User: The target is a YafQ family toxin from a type II toxin-antitoxin system of Lactobacillales. The site spans its N-terminal strand, the helices that follow and a stretch near the C-terminus. The binder is an antibody Fv.

Target: MNKIRFTSAFKRDYKRYKKKHYPMTKIDKAICLIASEEIDILINQYRLHNLKGEWQGYKELHVDGDTLIIYIDQKGIVTLTRLGTHDQLF

Starting design: VH: QVQLVQSGAEVKKPGSSVKVSCKASGGDYLFASIHWVRQAPGQGLEYLGYILIIIGLANYNEKFKGRVTITADKSTSTAYMELSSLRSEDTAVYYCARSLDSERDDGILYWGQGTMVTVSS VL: DVVMTQSPLSLPVTLGQPASISCRSSQSLEDGDGSNLLYWFQQRPGQSPRRLIYKASNRTSGVPDRFSGSGSGTDFTLKISRVEAEDVGVYYCMQGLKLPDTFGQGTKLEIK

Structure prediction before any mutation:
Amino acid sequence: MNKIRFTSAFKRDYKRYKKKHYPMTKIDKAICLIASEEIDILINQYRLHNLKGEWQGYKELHVDGDTLIIYIDQKGIVTLTRLGTHDQLF
Amino acid sequence: QVQLVQSGAEVKKPGSSVKVSCKASGGDYLFASIHWVRQAPGQGLEYLGYILIIIGLANYNEKFKGRVTITADKSTSTAYMELSSLRSEDTAVYYCARSLDSERDDGILYWGQGTMVTVSS
Amino acid sequence: DVVMTQSPLSLPVTLGQPASISCRSSQSLEDGDGSNLLYWFQQRPGQSPRRLIYKASNRTSGVPDRFSGSGSGTDFTLKISRVEAEDVGVYYCMQGLKLPDTFGQGTKLEIK
Repeated sequence: MNKIRFTSAFKRDYKRYKKKHYPMTKIDKAICLIASEEIDILINQYRLHNLKGEWQGYKELHVDGDTLIIYIDQKGIVTLTRLGTHDQLF
Repeated sequence: QVQLVQSGAEVKKPGSSVKVSCKASGGDYLFASIHWVRQAPGQGLEYLGYILIIIGLANYNEKFKGRVTITADKSTSTAYMELSSLRSEDTAVYYCARSLDSERDDGILYWGQGTMVTVSS
Repeated sequence: DVVMTQSPLSLPVTLGQPASISCRSSQSLEDGDGSNLLYWFQQRPGQSPRRLIYKASNRTSGVPDRFSGSGSGTDFTLKISRVEAEDVGVYYCMQGLKLPDTFGQGTKLEIK
């Protein structure tokens, strides 16, 4: 199980989704799967993949059709970096 | 100002369980972790595990896996540590501690006052 | 588990003199951003631990500047430039890179 960190941007993103009454259990479940290293579930059900370019080394998953989590895993520490729609993050 | 207040001292018999509470007040807890550390009399610090409050996910020191359960109640800002199948060597002061969550400093900073658990026949 | 080894385990010091405590880890404590996840705590008699240093060299707010931390990778040092009577206690290093977090054995600082 990995240690979880949060960027300031992710914390603001999370609070924004909570204020908009998004079903936060979806986001929390995705975070739990990341922390538990459920890689097969993340790939098959959350479309986990590696990002390129400016985001080289980062990973992206889809919480639902609109909502993404971007994170990086370095030496067993996961840094949750952004939460939002494709248009908000790219 | 952040405070961690733990439940009172306990005397337990071997084979029983103990549940220690840790109530956090002050500050924003949404992204915090609560850690549990114990100290046997005259001995050093020993890590038990932690819980990430936002999702209620606990992680345990493998030495204690199967005997320790860490939970949290977000509505009361309280974390709990339950240790089962108690033995005399579990006699210790049990501390909760809270990590920060900033990018500069995400380490353990605040400590509870400690809870003495005595296991004796 | 990452093994943390402190030396000395007992440190008698004359008031006003410097003190130095070594902490060695069984593997590098450098994380992905170059920070060393090494922490120093002080435990005065009968009290909860108090953090002195985070990320090897950063002094926690309210900690006197006579306390300093240094080192990287596997070798770390806590220094007290001038020991005062209130510094009596046990000092622990802790690594926070790999679960479970692990502590050194402790260094008991006493005034002789």

How should I read the comparisons?

Advisor: Every structure and binding outcome here is predicted by computation, and none is measured. Each round compares one change with the parent sequence, meaning the best design so far. Residues are numbered sequentially along each chain, without an antibody numbering scheme.

User: What happens on changing light-chain Asp101 to Pro, in CDR-L3?

Advisor: It comes out level in the prediction, so the parent sequence stays. Aspartate forms a salt bridge with target Lys3, while proline makes no lasting contact. Light-chain Leu99 also loses its hold on that lysine, but heavy-chain Tyr50 settles against target Met1, which may offset the losses.

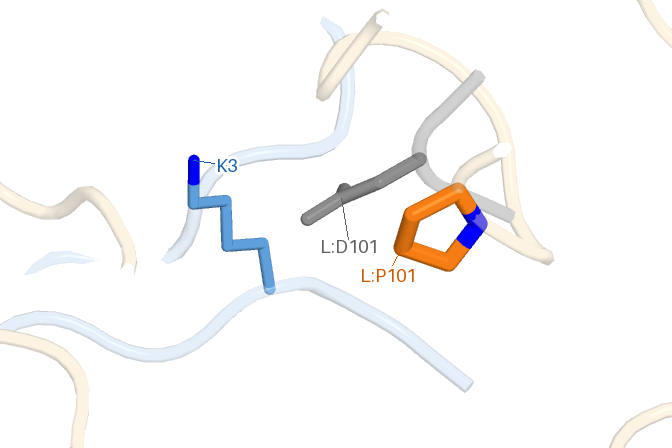
Light-chain Asp101 to Pro beside target Lys3, with the old side chain in gray, the new one in orange and the target in blue. Throughout, dashed lines are the polar contacts of just the one model drawn; the text counts only contacts that most of the models share.

User: And light-chain Glu30 to Trp, in CDR-L1?

Advisor: The prediction shows little difference, and glutamate is kept. Its backbone hydrogen bond to target Lys75 gives way to a glancing touch from tryptophan, so the large ring finds little surface to cover.

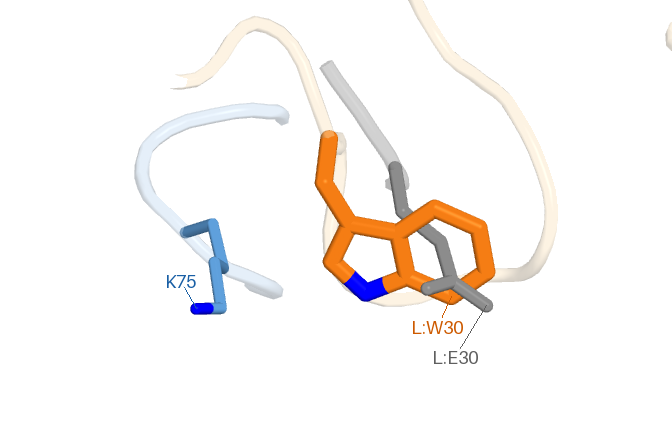
Light-chain Glu30 to Trp, with target Lys75.

User: What about light-chain Leu97 to Phe, in CDR-L3?

Advisor: This comes out ahead in the prediction and becomes the parent sequence. Leucine rests against target Ile77, and phenylalanine keeps that contact while also reaching target Lys75. A lysine's hydrocarbon stem is a usable nonpolar surface, so the gain plausibly comes from covering more of this patch.

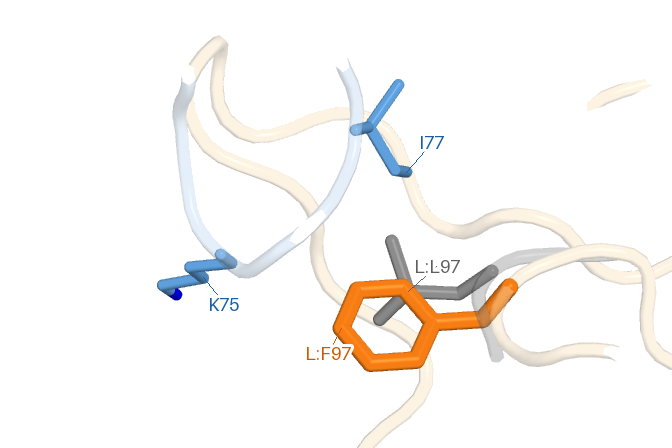
Light-chain Leu97 to Phe, with target Lys75 and Ile77.

User: How does heavy-chain Phe31 to Gln fare, in CDR-H1?

Advisor: It falls far behind in the prediction, and phenylalanine stays. The ring lies against target Phe6, Lys11 and Tyr14, whereas glutamine holds only Lys11. The salt bridge from heavy-chain Asp101 to that lysine also goes, as does the hydrogen bond from heavy-chain Glu103 to the backbone of target Ser8. A flexible polar amide seems a poor substitute in this aromatic cluster, which may also help position CDR-H3.

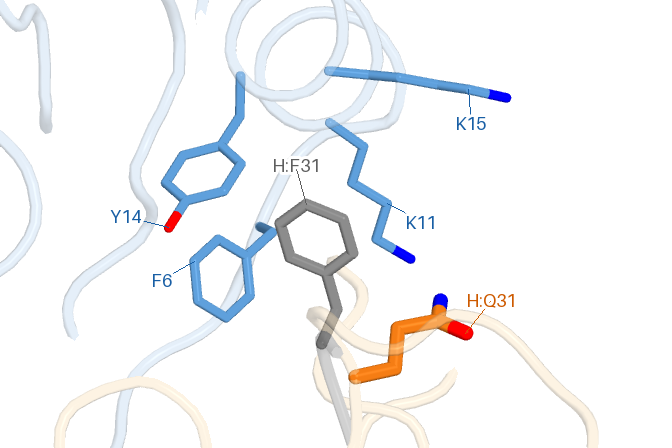
Heavy-chain Phe31 to Gln, with target Phe6, Lys11, Tyr14 and Lys15.

User: What does heavy-chain Leu100 to Gly do, in CDR-H3?

Advisor: Glycine comes out ahead in the prediction and is carried forward. Neither residue makes steady contact with the target. Nearby, heavy-chain Glu103 gains a hydrogen bond to target Ser8, while heavy-chain Asp101 loses its salt bridge to target Lys11. That trade does not clearly explain the result, though glycine may let the loop settle more comfortably.

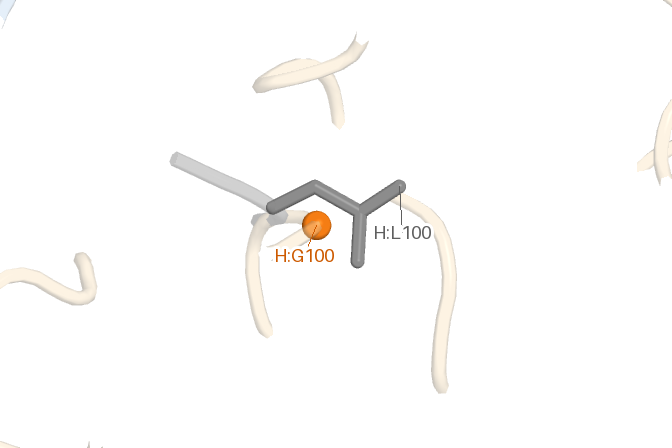
Heavy-chain Leu100 to Gly, with no target residue near enough to be drawn.

User: And heavy-chain Asn59 to Ile, in CDR-H2?

Advisor: The prediction puts it behind, so asparagine remains. Both side chains lie against target Met1, and the contacts leave the drop unexplained. Isoleucine might look a natural partner for methionine, but its branched shape or lack of a polar group may suit this spot less well.

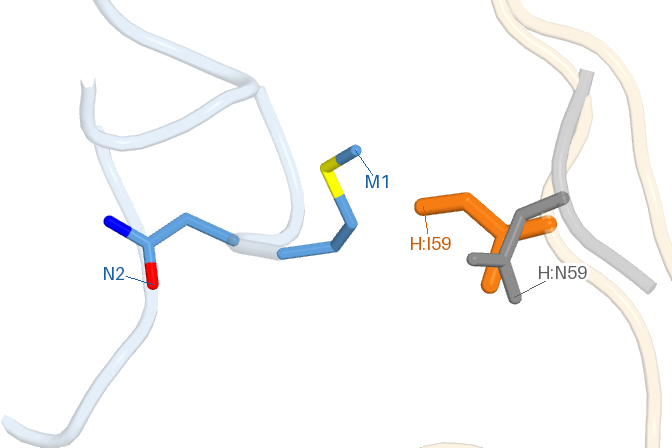
Heavy-chain Asn59 to Ile, with target Met1 and Asn2.

User: What about heavy-chain Asp106 to Pro, in CDR-H3?

Advisor: It runs level in the prediction and is not adopted. The salt bridge to target Arg5 becomes a simple packing contact. Meanwhile, light-chain Lys55 no longer sits close to that arginine, so relief from like charges may balance the lost attraction.

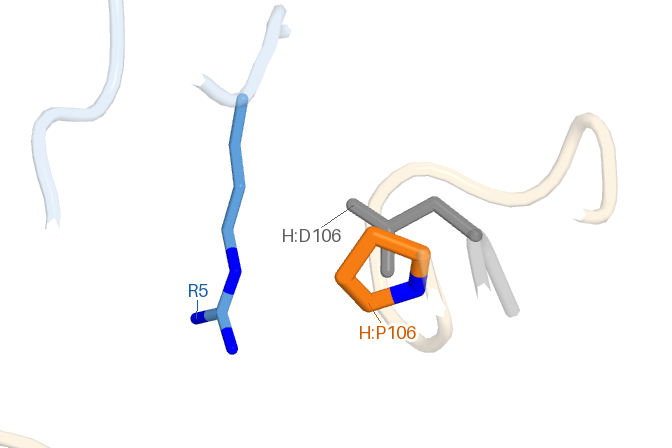
Heavy-chain Asp106 to Pro, with target Arg5.

User: How does light-chain Gly32 to Tyr do, in CDR-L1?

Advisor: Tyrosine comes out far behind in the prediction, so glycine stays. Glycine only brushes target Gln74 and Lys75. Tyrosine presses against target Ile72, Gln74 and Thr79 and adds a backbone hydrogen bond to Gln74. However, target Lys75 loses both its hydrogen bond with light-chain Glu30 and its contact with light-chain Phe97. The bulky ring probably makes its new contacts at the cost of the surrounding fit.

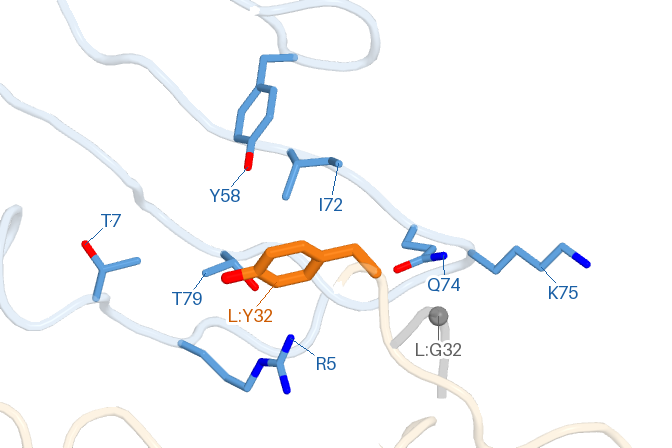
Light-chain Gly32 to Tyr, with target residues including Ile72, Gln74, Lys75 and Thr79.

User: And light-chain Leu99 to Asn, in CDR-L3?

Advisor: In the prediction this round comes out ahead, and asparagine joins the parent sequence. Leucine simply leans on target Lys3. Asparagine preserves that contact and adds hydrogen bonds to Lys3 and to the backbone of target Met1. Its amide appears to satisfy polar groups at the target's N-terminus that a hydrocarbon cannot.

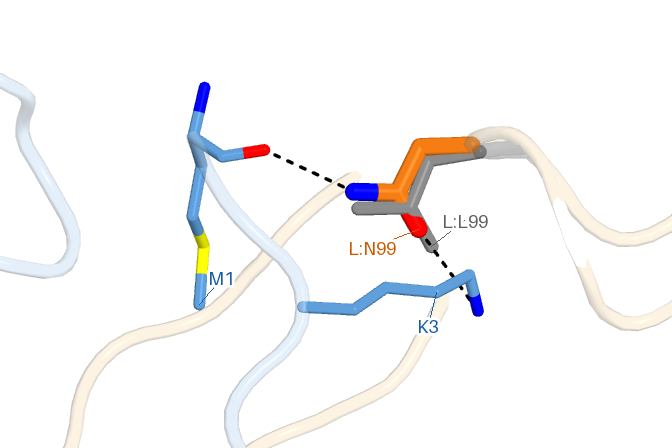
Light-chain Leu99 to Asn, with target Met1 and Lys3.

User: What happens with heavy-chain Asp106 to Glu?

Advisor: The two are about even in the prediction, and aspartate is retained. Glutamate keeps the salt bridge to target Arg5, and its longer side chain also lies against the arginine, with no evident benefit.

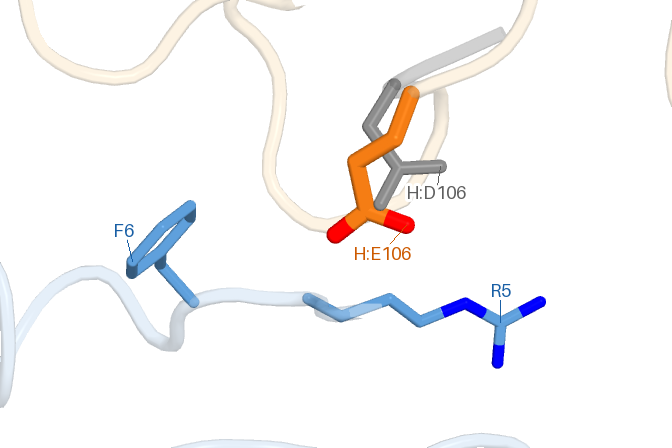
Heavy-chain Asp106 to Glu, with target Arg5 and Phe6.

User: What about light-chain Phe97 to Met?

Advisor: Methionine ties in the prediction, leaving phenylalanine in place. Both touch target Lys75 and Ile77, and elsewhere heavy-chain Leu57 picks up a contact with target Cys32. Since leucine at light-chain position 97 reaches only Ile77, spanning both target residues seems to matter more than having a ring.

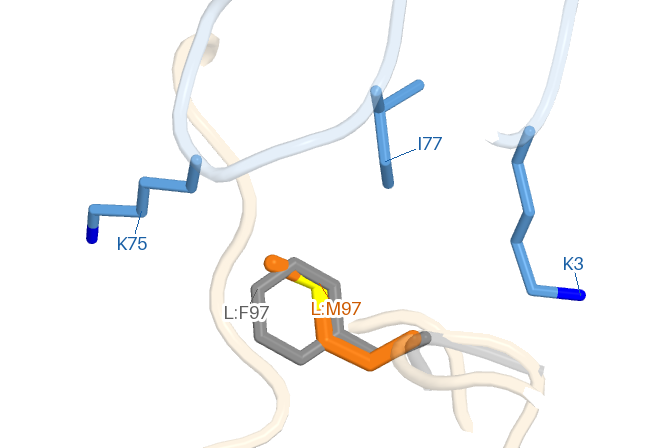
Light-chain Phe97 to Met, with target Lys3, Lys75 and Ile77.

User: And heavy-chain Glu103 to Ser, in CDR-H3?

Advisor: It is neither ahead nor behind in the prediction, so glutamate stays. Serine still rests on target Thr7 and hydrogen bonds to target Ser8, though the bond to the Ser8 backbone is gone. A small hydroxyl seems sufficient here, without a negative charge.

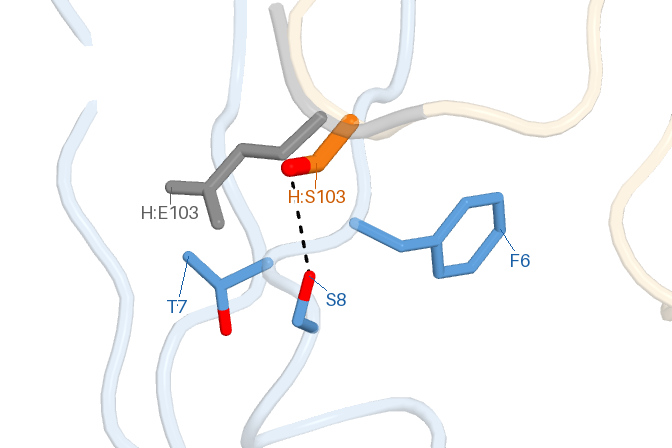
Heavy-chain Glu103 to Ser, with target Phe6, Thr7 and Ser8.

User: How does light-chain Lys55 to Glu fare, in CDR-L2?

Advisor: The prediction has it level, and the parent sequence is unchanged. Lysine places a positive charge near target Arg5, and glutamate turns that into a salt bridge. The contacts do not explain the lack of a gain, although the arginine already has acidic partners in light-chain Asp31 and heavy-chain Asp106, so another may add little.

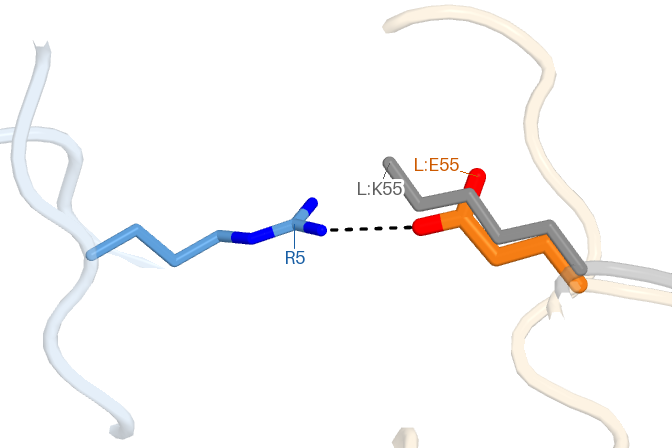
Light-chain Lys55 to Glu, with target Arg5.

User: What does light-chain Gly32 to Asp do?

Advisor: It comes out even in the prediction, so glycine is kept. Aspartate makes fuller contact with target Gln74 and Lys75 and forms a salt bridge with the latter. In exchange, light-chain Glu30 loses its backbone hydrogen bond to that lysine, and light-chain Asp31 loses its salt bridge to target Arg5. The position evidently tolerates a small side chain, which suggests that tyrosine's problem is bulk.

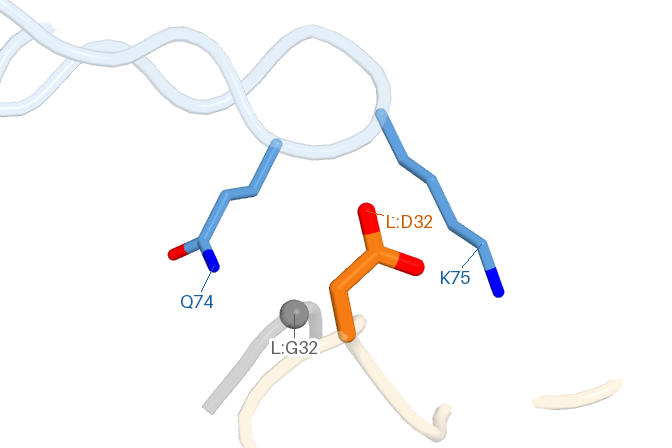
Light-chain Gly32 to Asp, with target Gln74 and Lys75.

User: And heavy-chain Ile54 to Leu, in CDR-H2?

Advisor: Little separates them in the prediction, and isoleucine remains. Both sit against target Phe6 and Tyr14, so this aromatic surface appears to accept either branching pattern in a nonpolar side chain of that size.

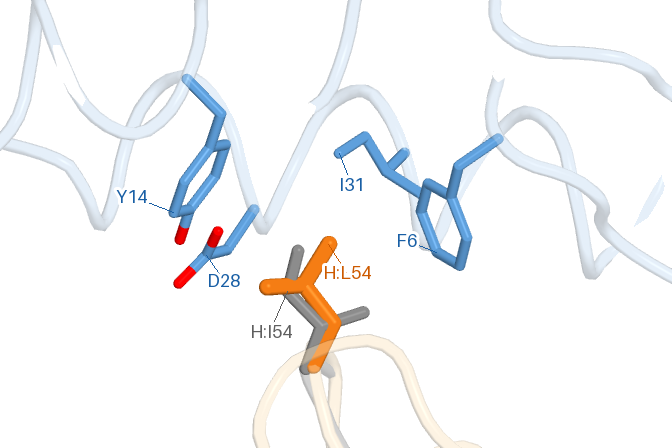
Heavy-chain Ile54 to Leu, with target Phe6, Tyr14, Asp28 and Ile31.

User: Which design is best overall?

Advisor: It is the one combining light-chain Leu97 to Phe, heavy-chain Leu100 to Gly and light-chain Leu99 to Asn. It comes out far ahead of the starting design in the prediction, and its interface is modelled with confidence.

Final design: VH: QVQLVQSGAEVKKPGSSVKVSCKASGGDYLFASIHWVRQAPGQGLEYLGYILIIIGLANYNEKFKGRVTITADKSTSTAYMELSSLRSEDTAVYYCARSGDSERDDGILYWGQGTMVTVSS VL: DVVMTQSPLSLPVTLGQPASISCRSSQSLEDGDGSNLLYWFQQRPGQSPRRLIYKASNRTSGVPDRFSGSGSGTDFTLKISRVEAEDVGVYYCMQGFKNPDTFGQGTKLEIK

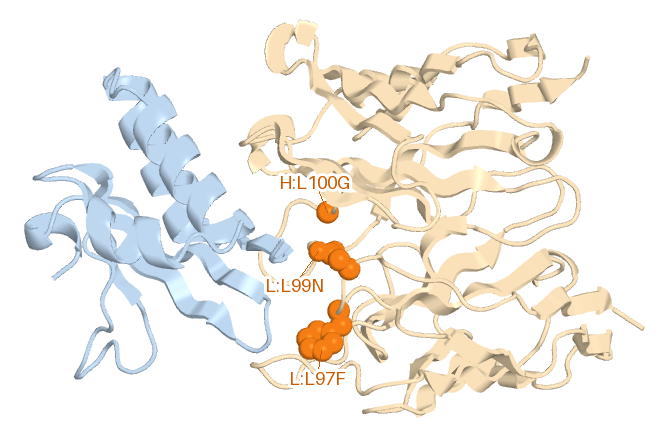
The whole final complex, with the target in pale blue, the binder in pale orange and the side chains that differ from the start as orange spheres.

User: So what does this target want from a binder?

Advisor: The predictions favor a nonpolar core over target Phe6 and Tyr14, with an aromatic ring at heavy-chain position 31 and isoleucine or leucine at heavy-chain position 54. Heavy-chain Leu30, Leu52 and Ile55 extend that nonpolar surface, though no round tests them. On the light chain, the predictions favor a hydrophobic side chain at position 97 that spans target Lys75 and Ile77, and an amide at position 99 that hydrogen bonds to target Met1 and Lys3.

In the heavy chain's CDR-H3, they prefer glycine to leucine at position 100 and accept glutamate or serine at position 103 as a partner for target Ser8. The salt bridges tested around target Lys3 and Arg5 look negotiable, since adding or removing one leaves predicted binding about the same.

The changes to avoid are glutamine in place of heavy-chain Phe31, a bulky ring at light-chain position 32 and, less severely, isoleucine at heavy-chain position 59. Extra contacts seem to improve predicted binding only when they suit the local chemistry and preserve the fit around them.